# Reading an antibody interface with NatE

The target is NatE, an N-terminal methionine N(alpha)-acetyltransferase from Dimargaritaceae, possibly one domain of the full protein. Its site spans a helix, several strands and surrounding loops, mixing aromatic, polar and positively charged side chains.

Target sequence: MADLIDSAMDDTATDCEHAEPAPRCAIELVPVTSDNLDKVRRINTVLFPVRYSDRFYTNLLTVGEFAQLAVVDGRCVGVVGCQPEASVADQALADQVYIMTLGVLAPYRRLGIGRHLLRHVLAHAEALNRAASDPGRRLRRVYLHVQVSNDEALHFYQAHGFVIASEVPNYYNRIEPTSAYLLVRSLLPENGSPPVTPA

Starting antibody Fv: VH: QVQLVQSGAEVQKPGASVKVSCKASGYTSILSTDNWVRQATGQGLEWMGWMSQFIDDTGYAQKFQGRVTLTRNTSISTAYMELTSLRSEDTAVYYCATSVRRYGNLYGALLYWGQGTLVTVSS VL: DIQLTQSPSSLSASVGDSVTITCRASQGSSSYLAWYQQRPGKVPEVLIYAASKLYSGVPSRFSGSGSGTDFTLTISSLQPEDVATYYCQKYYNGVPTFGQGTRLEIK

The predicted pose of the binder on its target:
């Protein structure tokens, strides 16, 4: 069993461009709450080969907009769960966001739902940075690990401005290949292009 | 600040079991891992096992496989280490320790340590 | 699996001295190496992480260096409170492994 899950991506994450009419999928994102947490458990059980802890689920209630359910035709069909965290051990304020899970139920893939979930997370992080008056409150990046063999996930995240920052050998304990790529999307301009502005 | 508070010292007979608790106060990251390390008197540190905070997964050192079990009760923020079939060479101080954050160059470092629990195994 | 060998096993030095402790890993290439101080009767505390990064609140007289399989901890201007056993620890294949320790005493 892997220690972290970042699989079950939208395997047809279309490169729906800015000017083209979007697919006619009516996607609604709703925050994870105590009322819908059981739906998150059910989706995760289908999507991911590991059992997430009780603490994982109660923790999703603390992250606000960084945990979302995707709803299509009244059905919960996708999920994203992220963790804001500090990059320095003694720092109280979060300055980066880790993507723990992102996935869409198989019958609902190829409808751009995974892309919609990821864009929501990125847009929310960027909005928090625009609203922050204190530079110490700004989020520096969004990041995750992807198994080096997972080409679909790699292409999906790279299409959304993530870059491979490093290869982490021996990241997974129980699966081959054991190496992961650290994927990073920068949110601050000091190291590259400005964040992509949503259209 | 995270504090880890362990249960009190124990005296056990050979063949018995012991269960040491470790209660966390303050915020611990969901991305952290609970670890258990022991130290016999005058000896070095010996890693026993880990448990993930966000998936139901554990790993045990080969030496302890089959004798150690790690569990937790999330409602009271408490981790447990149970060691069975105790022998005199299991006499040691047992520590819980937290490895925090998977990125930021702290990966694998044990940053917060409990005060230790002395377990004495004697007849 | 990985073995960490520290040198020396013990040493004795005077206040004000500069001392160096080495840690050699049997294999591995990452910089995920940490150094811990354990004062007599106390719990271990982290000094250095990622081979060379000083943990918050640790005096600047402590420094770490190295990569791959060879790492060092240096204490400049030794102080009386530095009497302790020092451990290196490296993470490999999901397993933290400790060196055997180096006991430091003040003459």
């Amino acid at each position: 069993m892997a220690d972290l899950i970042d699989s079950a991506m939208d395997d047809t994450a279309t490169d729906c461009e800015h000017a083209e009419p979007a697919p006619r999928c009516a996607i609604e994102l709703v925050p994870v709450t105590s009322d819908n947490l059981d739906k998150v458990r059910r989706i995760n059980t289908v999507l991911f080969p590991v059992r997430y802890s009780d603490r994982f689920y109660t923790n999703l209630l603390t992250v606000g907009e960084f945990a979302q359910l995707a709803v299509v035709d009244g059905r919960c069909v996708g999920v994203v769960g992220c963790q804001p965290e500090a990059s320095v051990a003694d720092q109280a304020l979060a300055d980066q966001v880790y993507i723990m899970t992102l996935g869409v139920l198989a019958p609902y893939r190829r409808l751009g739902i995974g892309r919609h979930l990821l864009r929501h997370v990125l847009a929310h992080a960027e909005a928090l940075n625009r609203a922050a008056s204190d530079p110490g409150r700004r989020l520096r990046r969004v990041y995750l690990h992807v198994q080096v063999s997972n080409d679909e996930a790699l292409h999906f995240y790279q299409a959304h401005g993530f870059v491979i920052a490093s290869e982490v050998p021996n990241y997974y304990n129980r699966i081959e290949p054991t190496s992961a790529y650290l994927l990073v999307r920068s949110l601050l301009p000091e190291n590259g292009s400005p964040p992509v502005t949503p259209a | 600040q995270v504090q880890l508070v362990q249960s009190g010292a124990e005296v056990q007979k050979p063949g018995a079991s012991v269960k040491v608790s470790c209660k966390a106060s303050g915020y611990t990251s969901i991305l952290s891992t609970d670890n258990w390390v022991r130290q016999a008197t005058g000896q070095g540190l010996e890693w026993m096992g880990w448990m993930s905070q966000f998936i139901d997964d554990t790993g045990y050192a080969q030496k302890f496989q089959g004798r150690v079990t790690l569990t937790r009760n999330t409602s009271i923020s408490t981790a447990y280490m149970e060691l069975t079939s105790l022998r005199s060479e299991d006499t040691a101080v047992y520590y819980c320790a937290t490895s925090v954050r998977r990125y930021g160059n702290l990966y694998g470092a044990l940053l917060y340590w409990g005060q230790g629990t002395l377990v004495t195994v004697s007849s | 699996d990985i073995q960490l060998t520290q040198s020396p096993s013990s040493l004795s030095a005077s206040v004000g001295d500069s001392v160096t402790i080495t840690c050699r890993a049997s294999q591995g290439s990452s910089s995920y190496l940490a150094w811990y101080q354990q004062r007599p009767g106390k719990v271990p505390e982290v000094l250095i992480y990622a081979a060379s990064k000083l943990y918050s609140g640790v005096p600047s007289r402590f420094s770490g260096s190295g990569s791959g399989t060879d790492f060092t901890l240096t204490i400049s201007s030794l102080q009386p409170e530095d009497v302790a056993t020092y451990y290196c620890q490296k993470y490999y294949n999901g397993v933290p492994t400790f060196g055997q320790g180096t006991r430091l005493e003040i003459k």

The prefixes H: and L: mark the binder's heavy and light chains, and unprefixed residues belong to the target. Numbering is sequential along each chain. All structures and binding outcomes here are predicted from models, not measured. Each variant is compared with the parent sequence, the best design so far.

## 1. H:Thr28 to Ser

In CDR-H1, H:Thr28 hydrogen-bonds to the helix residue Arg55 through both backbone and side chain. The mutation is predicted to be damaging. Serine only grazes Arg55, suggesting that threonine's methyl group helps position these bonds.

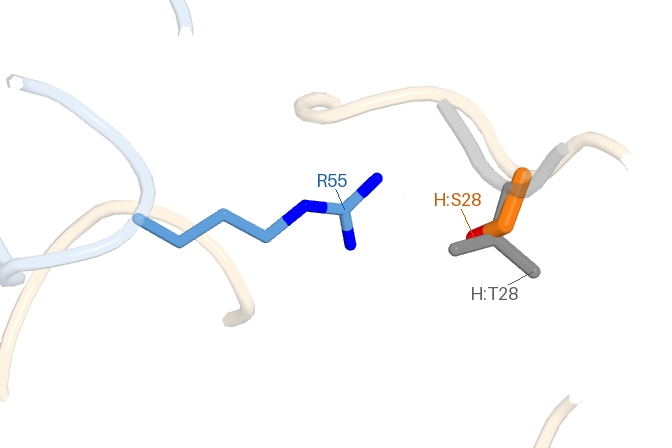
H:Thr28 to Ser near Arg55, with the old side chain gray, the new one orange and target residues blue. The close-ups each come from a single predicted structure, whose polar contacts are dashed; the discussion ignores those that don't recur across predictions.

## 2. L:Asn93 to Ile

L:Asn93, in CDR-L3, brushes the loop residues Asn170 and Asn173. Isoleucine is predicted to be tolerated. It rests against Asn170, but this peripheral contact apparently adds little, and the parent stays.

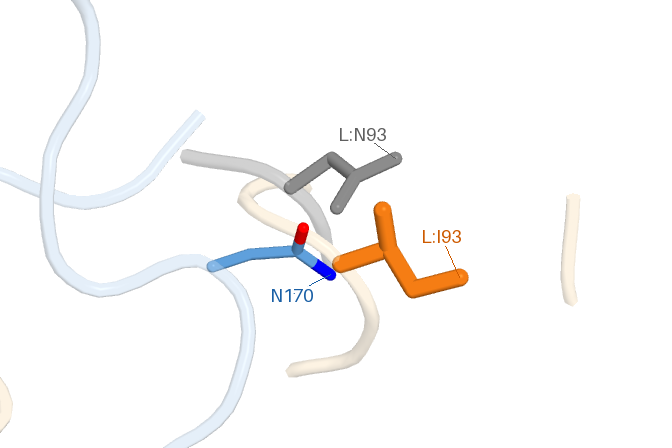
L:Asn93 to Ile beside Asn170.

## 3. H:Tyr27 to His

H:Tyr27 of CDR-H1 hydrogen-bonds to Gln83 on a target strand. The variant is about level with the parent by the score and is not kept. Histidine makes no lasting contact, so the bond appears dispensable here.

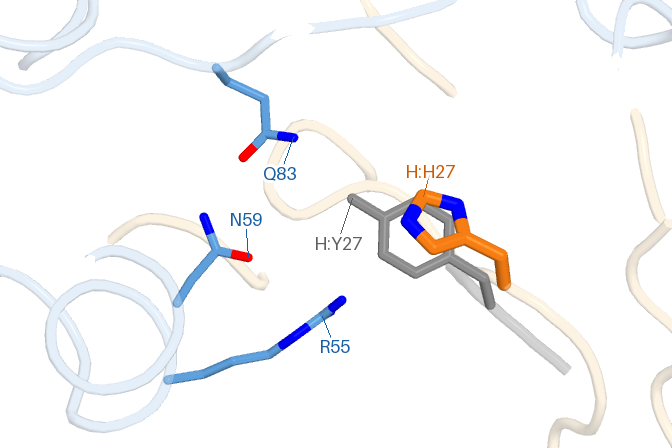
H:Tyr27 to His with Arg55, Asn59 and Gln83.

## 4. H:Ile30 to Phe

Also in CDR-H1, H:Ile30 nestles against Arg55, Asn59 and Gln83. Phenylalanine is expected to hurt. It retains only Gln83, while neighboring H:Leu31 loses Tyr98 and Met100. The ring probably fits poorly and disturbs the loop.

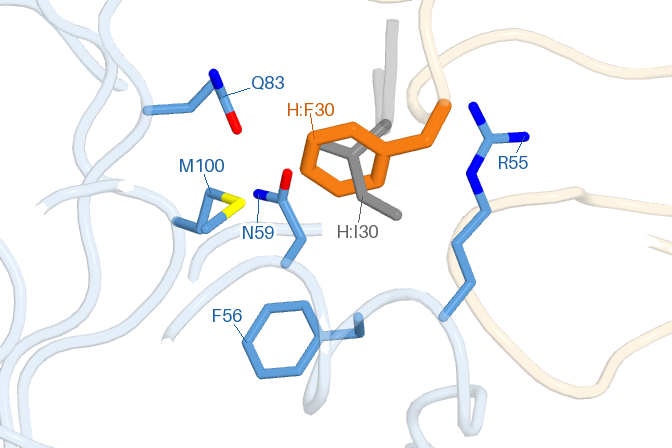
H:Ile30 to Phe among Arg55, Phe56, Asn59, Gln83 and Met100.

## 5. H:Tyr103 to Lys

H:Tyr103, in CDR-H3, lies against the strand residue Tyr143. This mutation is computed to be unfavorable. Lysine merely skims Ala86 and Ala199, and the lost aromatic packing is the likely cost.

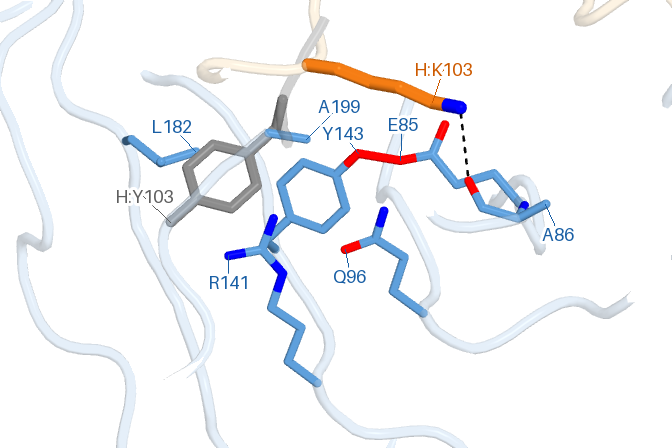
H:Tyr103 to Lys near Ala86, Arg141, Tyr143 and Ala199.

## 6. H:Arg101 to Phe

H:Arg101 of CDR-H3 has no persistent target contact in this parent. Phenylalanine is predicted to leave binding about the same. It meets Tyr98, while framework residue H:Thr74 loses Arg55, possibly an even trade. The parent is retained.

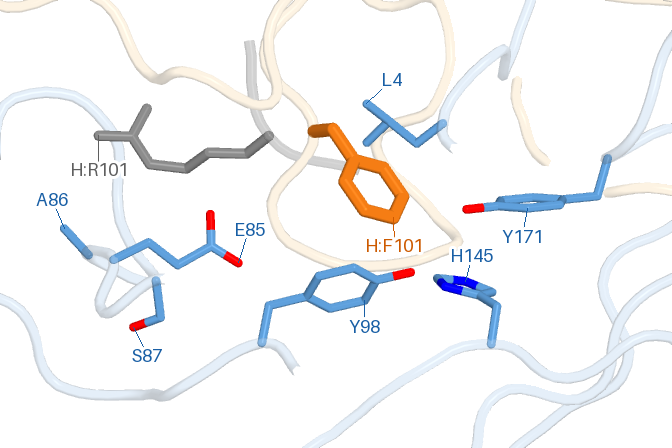
H:Arg101 to Phe with Glu85, Tyr98 and His145.

## 7. H:Thr28 to Trp

A large aromatic group replaces the threonine that hydrogen-bonds to Arg55. The change is predicted to diminish binding. Tryptophan leans on Arg55 but forms neither bond. Since serine also loses them, the bonds seem to matter more than bulk.

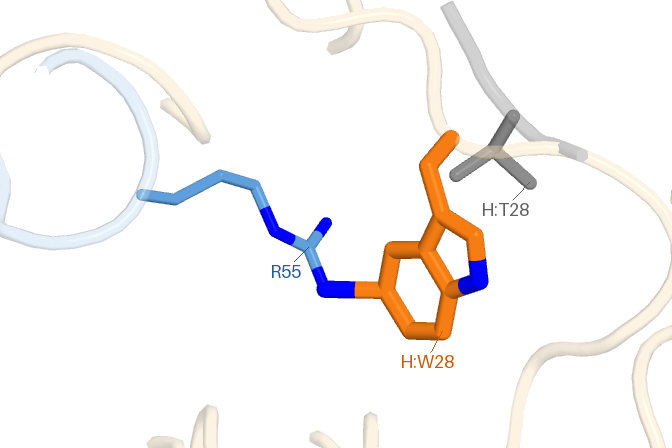
H:Thr28 to Trp beside Arg55.

## 8. H:Arg101 to Met

The unengaged CDR-H3 arginine becomes a flexible, nonpolar residue. Methionine is predicted to be tolerated but is not carried forward. It touches Met1, and H:Thr74 again loses Arg55. Neither hydrophobic replacement seems to offer a net gain.

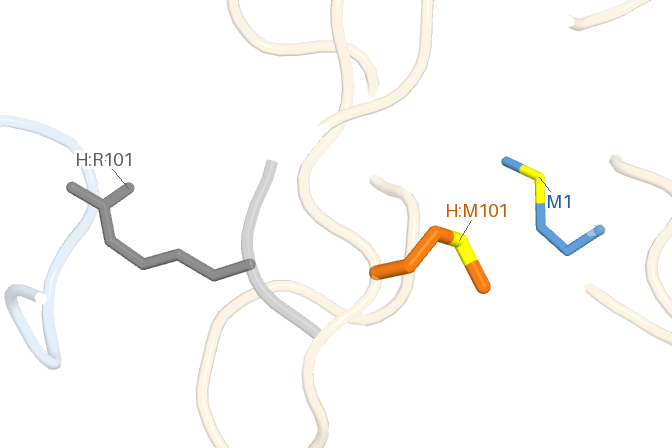
H:Arg101 to Met near Met1, with the old binder overlaid on the new pose.

## 9. H:Tyr112 to Phe

H:Tyr112, in CDR-H3, lightly touches the loop residues Ala89 and Asp90. Removing its hydroxyl is computed to be neutral, so the parent stands. The pose shifts and phenylalanine holds no stable contact, suggesting that the original contributes little in this parent.

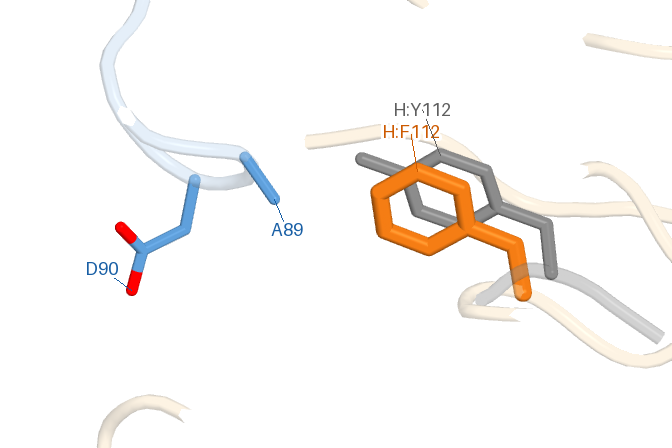
H:Tyr112 to Phe near Ala89 and Asp90.

## 10. H:Ile55 to Val

In CDR-H2, H:Ile55 sits against Val50 and Tyr52. Valine is expected neither to help nor to hurt, and is not adopted. Despite a shifted pose it keeps both partners, so either branched hydrophobic residue appears sufficient.

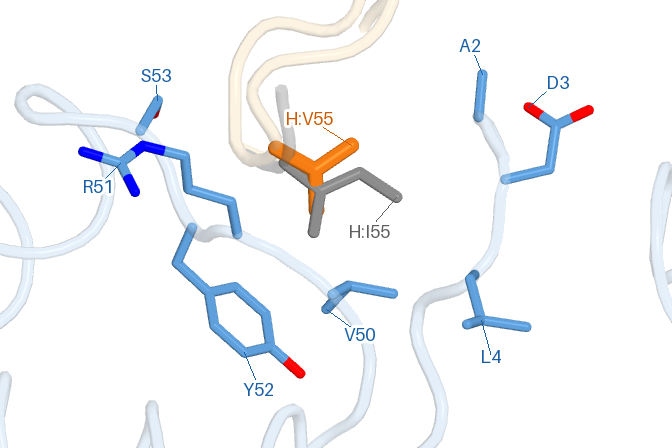
H:Ile55 to Val with Val50, Arg51, Tyr52 and Ser53.

## 11. H:Tyr27 to Phe

This mutation removes the hydroxyl from the tyrosine that bonds to Gln83. The variant is inferior by the score. Phenylalanine has no lasting contact, but neither does the tolerated histidine, so the lost bond alone cannot explain the result. The position may prefer a ring with some polarity.

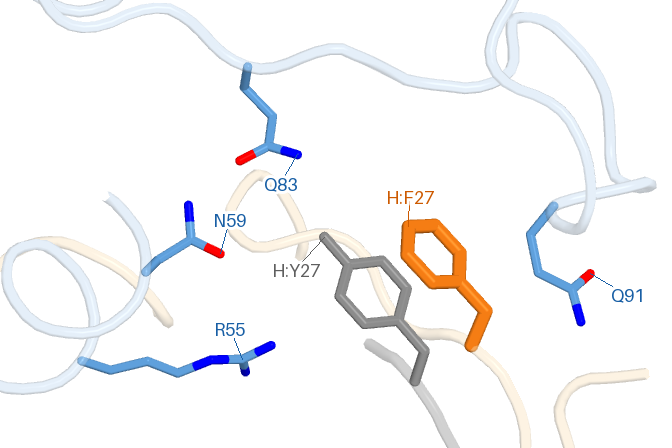
H:Tyr27 to Phe with Arg55, Asn59 and Gln83.

## 12. H:Gln53 to Asn

H:Gln53, in CDR-H2, hydrogen-bonds to Ser53 through its backbone and to Arg55 through its side chain. The shorter amide is predicted to be advantageous, and this variant becomes the parent sequence.

Asparagine keeps the Ser53 bond but lacks the Arg55 bond in this model. Elsewhere, H:Ile30 gains Phe56, H:Phe54 gains Met100 and H:Leu106 gains Tyr171. Shortening may let the loops settle better, although the Phe56 contact also appears in neutral variants.

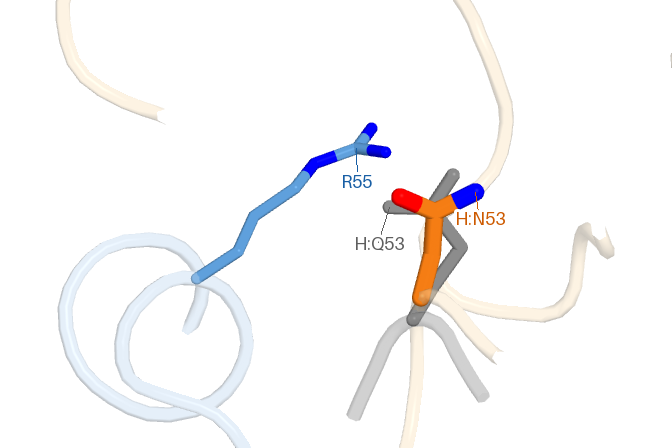
H:Gln53 to Asn beside Arg55.

## 13. H:Phe54 to Asp

H:Phe54 of CDR-H2 contacts Asp3, Tyr52, Phe56 and Met100, while its backbone hydrogen-bonds to Ser53. Aspartate is predicted to boost binding and joins H:Asn53 in the new parent.

The ring's packing disappears, as does the contact between H:Leu106 and Tyr171, but the backbone bonds survive. H:Asp56 now touches Ser53, and H:Arg101 bonds to the Ala86 backbone. A small acidic residue may suit the surroundings of Arg51 and Arg55, though it forms no salt bridge and the cause remains uncertain.

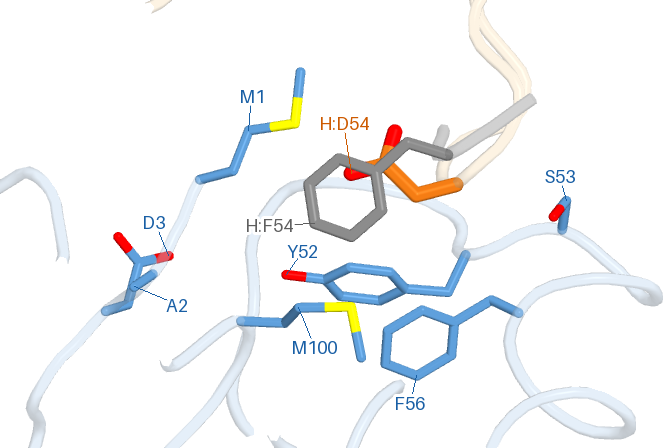
H:Phe54 to Asp among Asp3, Tyr52, Ser53, Phe56 and Met100.

## 14. H:Arg101 to Ser

In the current parent, H:Arg101 hydrogen-bonds to the backbones of Ala86 and Val88 and lies along Ala86, Ser87 and Val88. Serine is computed to be strongly unfavorable, and arginine stays.

Serine makes no sustained contact, and the binder adopts a different pose. Arginine has probably become an anchor, unlike in the earlier parent, where it is unengaged and replaceable. However, serine is tested only here, so its small size could also matter.

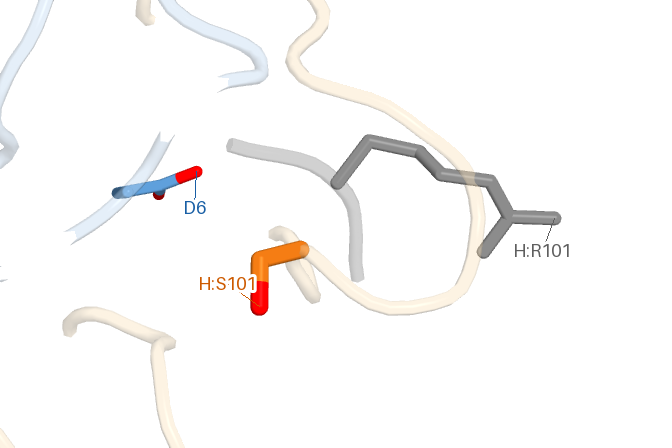
H:Arg101 to Ser with Asp6, the old binder overlaid on the new pose.

## The resulting design

The best design is variant 13, carrying H:Gln53 to Asn and H:Phe54 to Asp. It is far superior to the start by the score, and its interface is confidently modeled.

Final sequence: VH: QVQLVQSGAEVQKPGASVKVSCKASGYTSILSTDNWVRQATGQGLEWMGWMSNDIDDTGYAQKFQGRVTLTRNTSISTAYMELTSLRSEDTAVYYCATSVRRYGNLYGALLYWGQGTLVTVSS VL: DIQLTQSPSSLSASVGDSVTITCRASQGSSSYLAWYQQRPGKVPEVLIYAASKLYSGVPSRFSGSGSGTDFTLTISSLQPEDVATYYCQKYYNGVPTFGQGTRLEIK

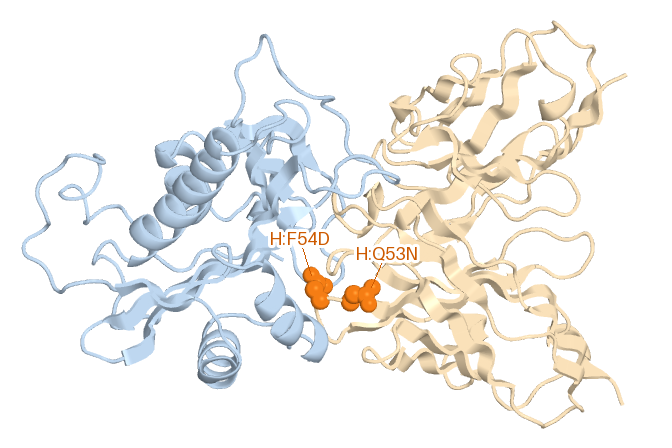
The final complex, with the target pale blue, the binder pale orange and the changed side chains as orange spheres.

## What this target wants

At the helix and adjoining strands, the predictions favor H:Thr28 for bonding to Arg55, branched aliphatic H:Ile30 for packing, and a polar ring at H:27.

In CDR-H2 they favor short polar side chains, H:Asn53 and H:Asp54, with backbone bonds to Ser53. H:Asn53 also reaches Arg55 in the final model. Isoleucine or valine at H:55 covers Val50 and Tyr52. The salt bridges from H:Asp56 to Arg51 and H:Asp57 to Arg174 are present at both start and finish, but are untested by mutation.

In CDR-H3 they favor long, hydrogen-bonding H:Arg101 along the Ala86 to Val88 loop and aromatic H:Tyr103 against Tyr143. The substitutions predicted to be worth avoiding are serine or tryptophan at H:28, phenylalanine at H:27 or H:30, lysine at H:103 and serine at H:101.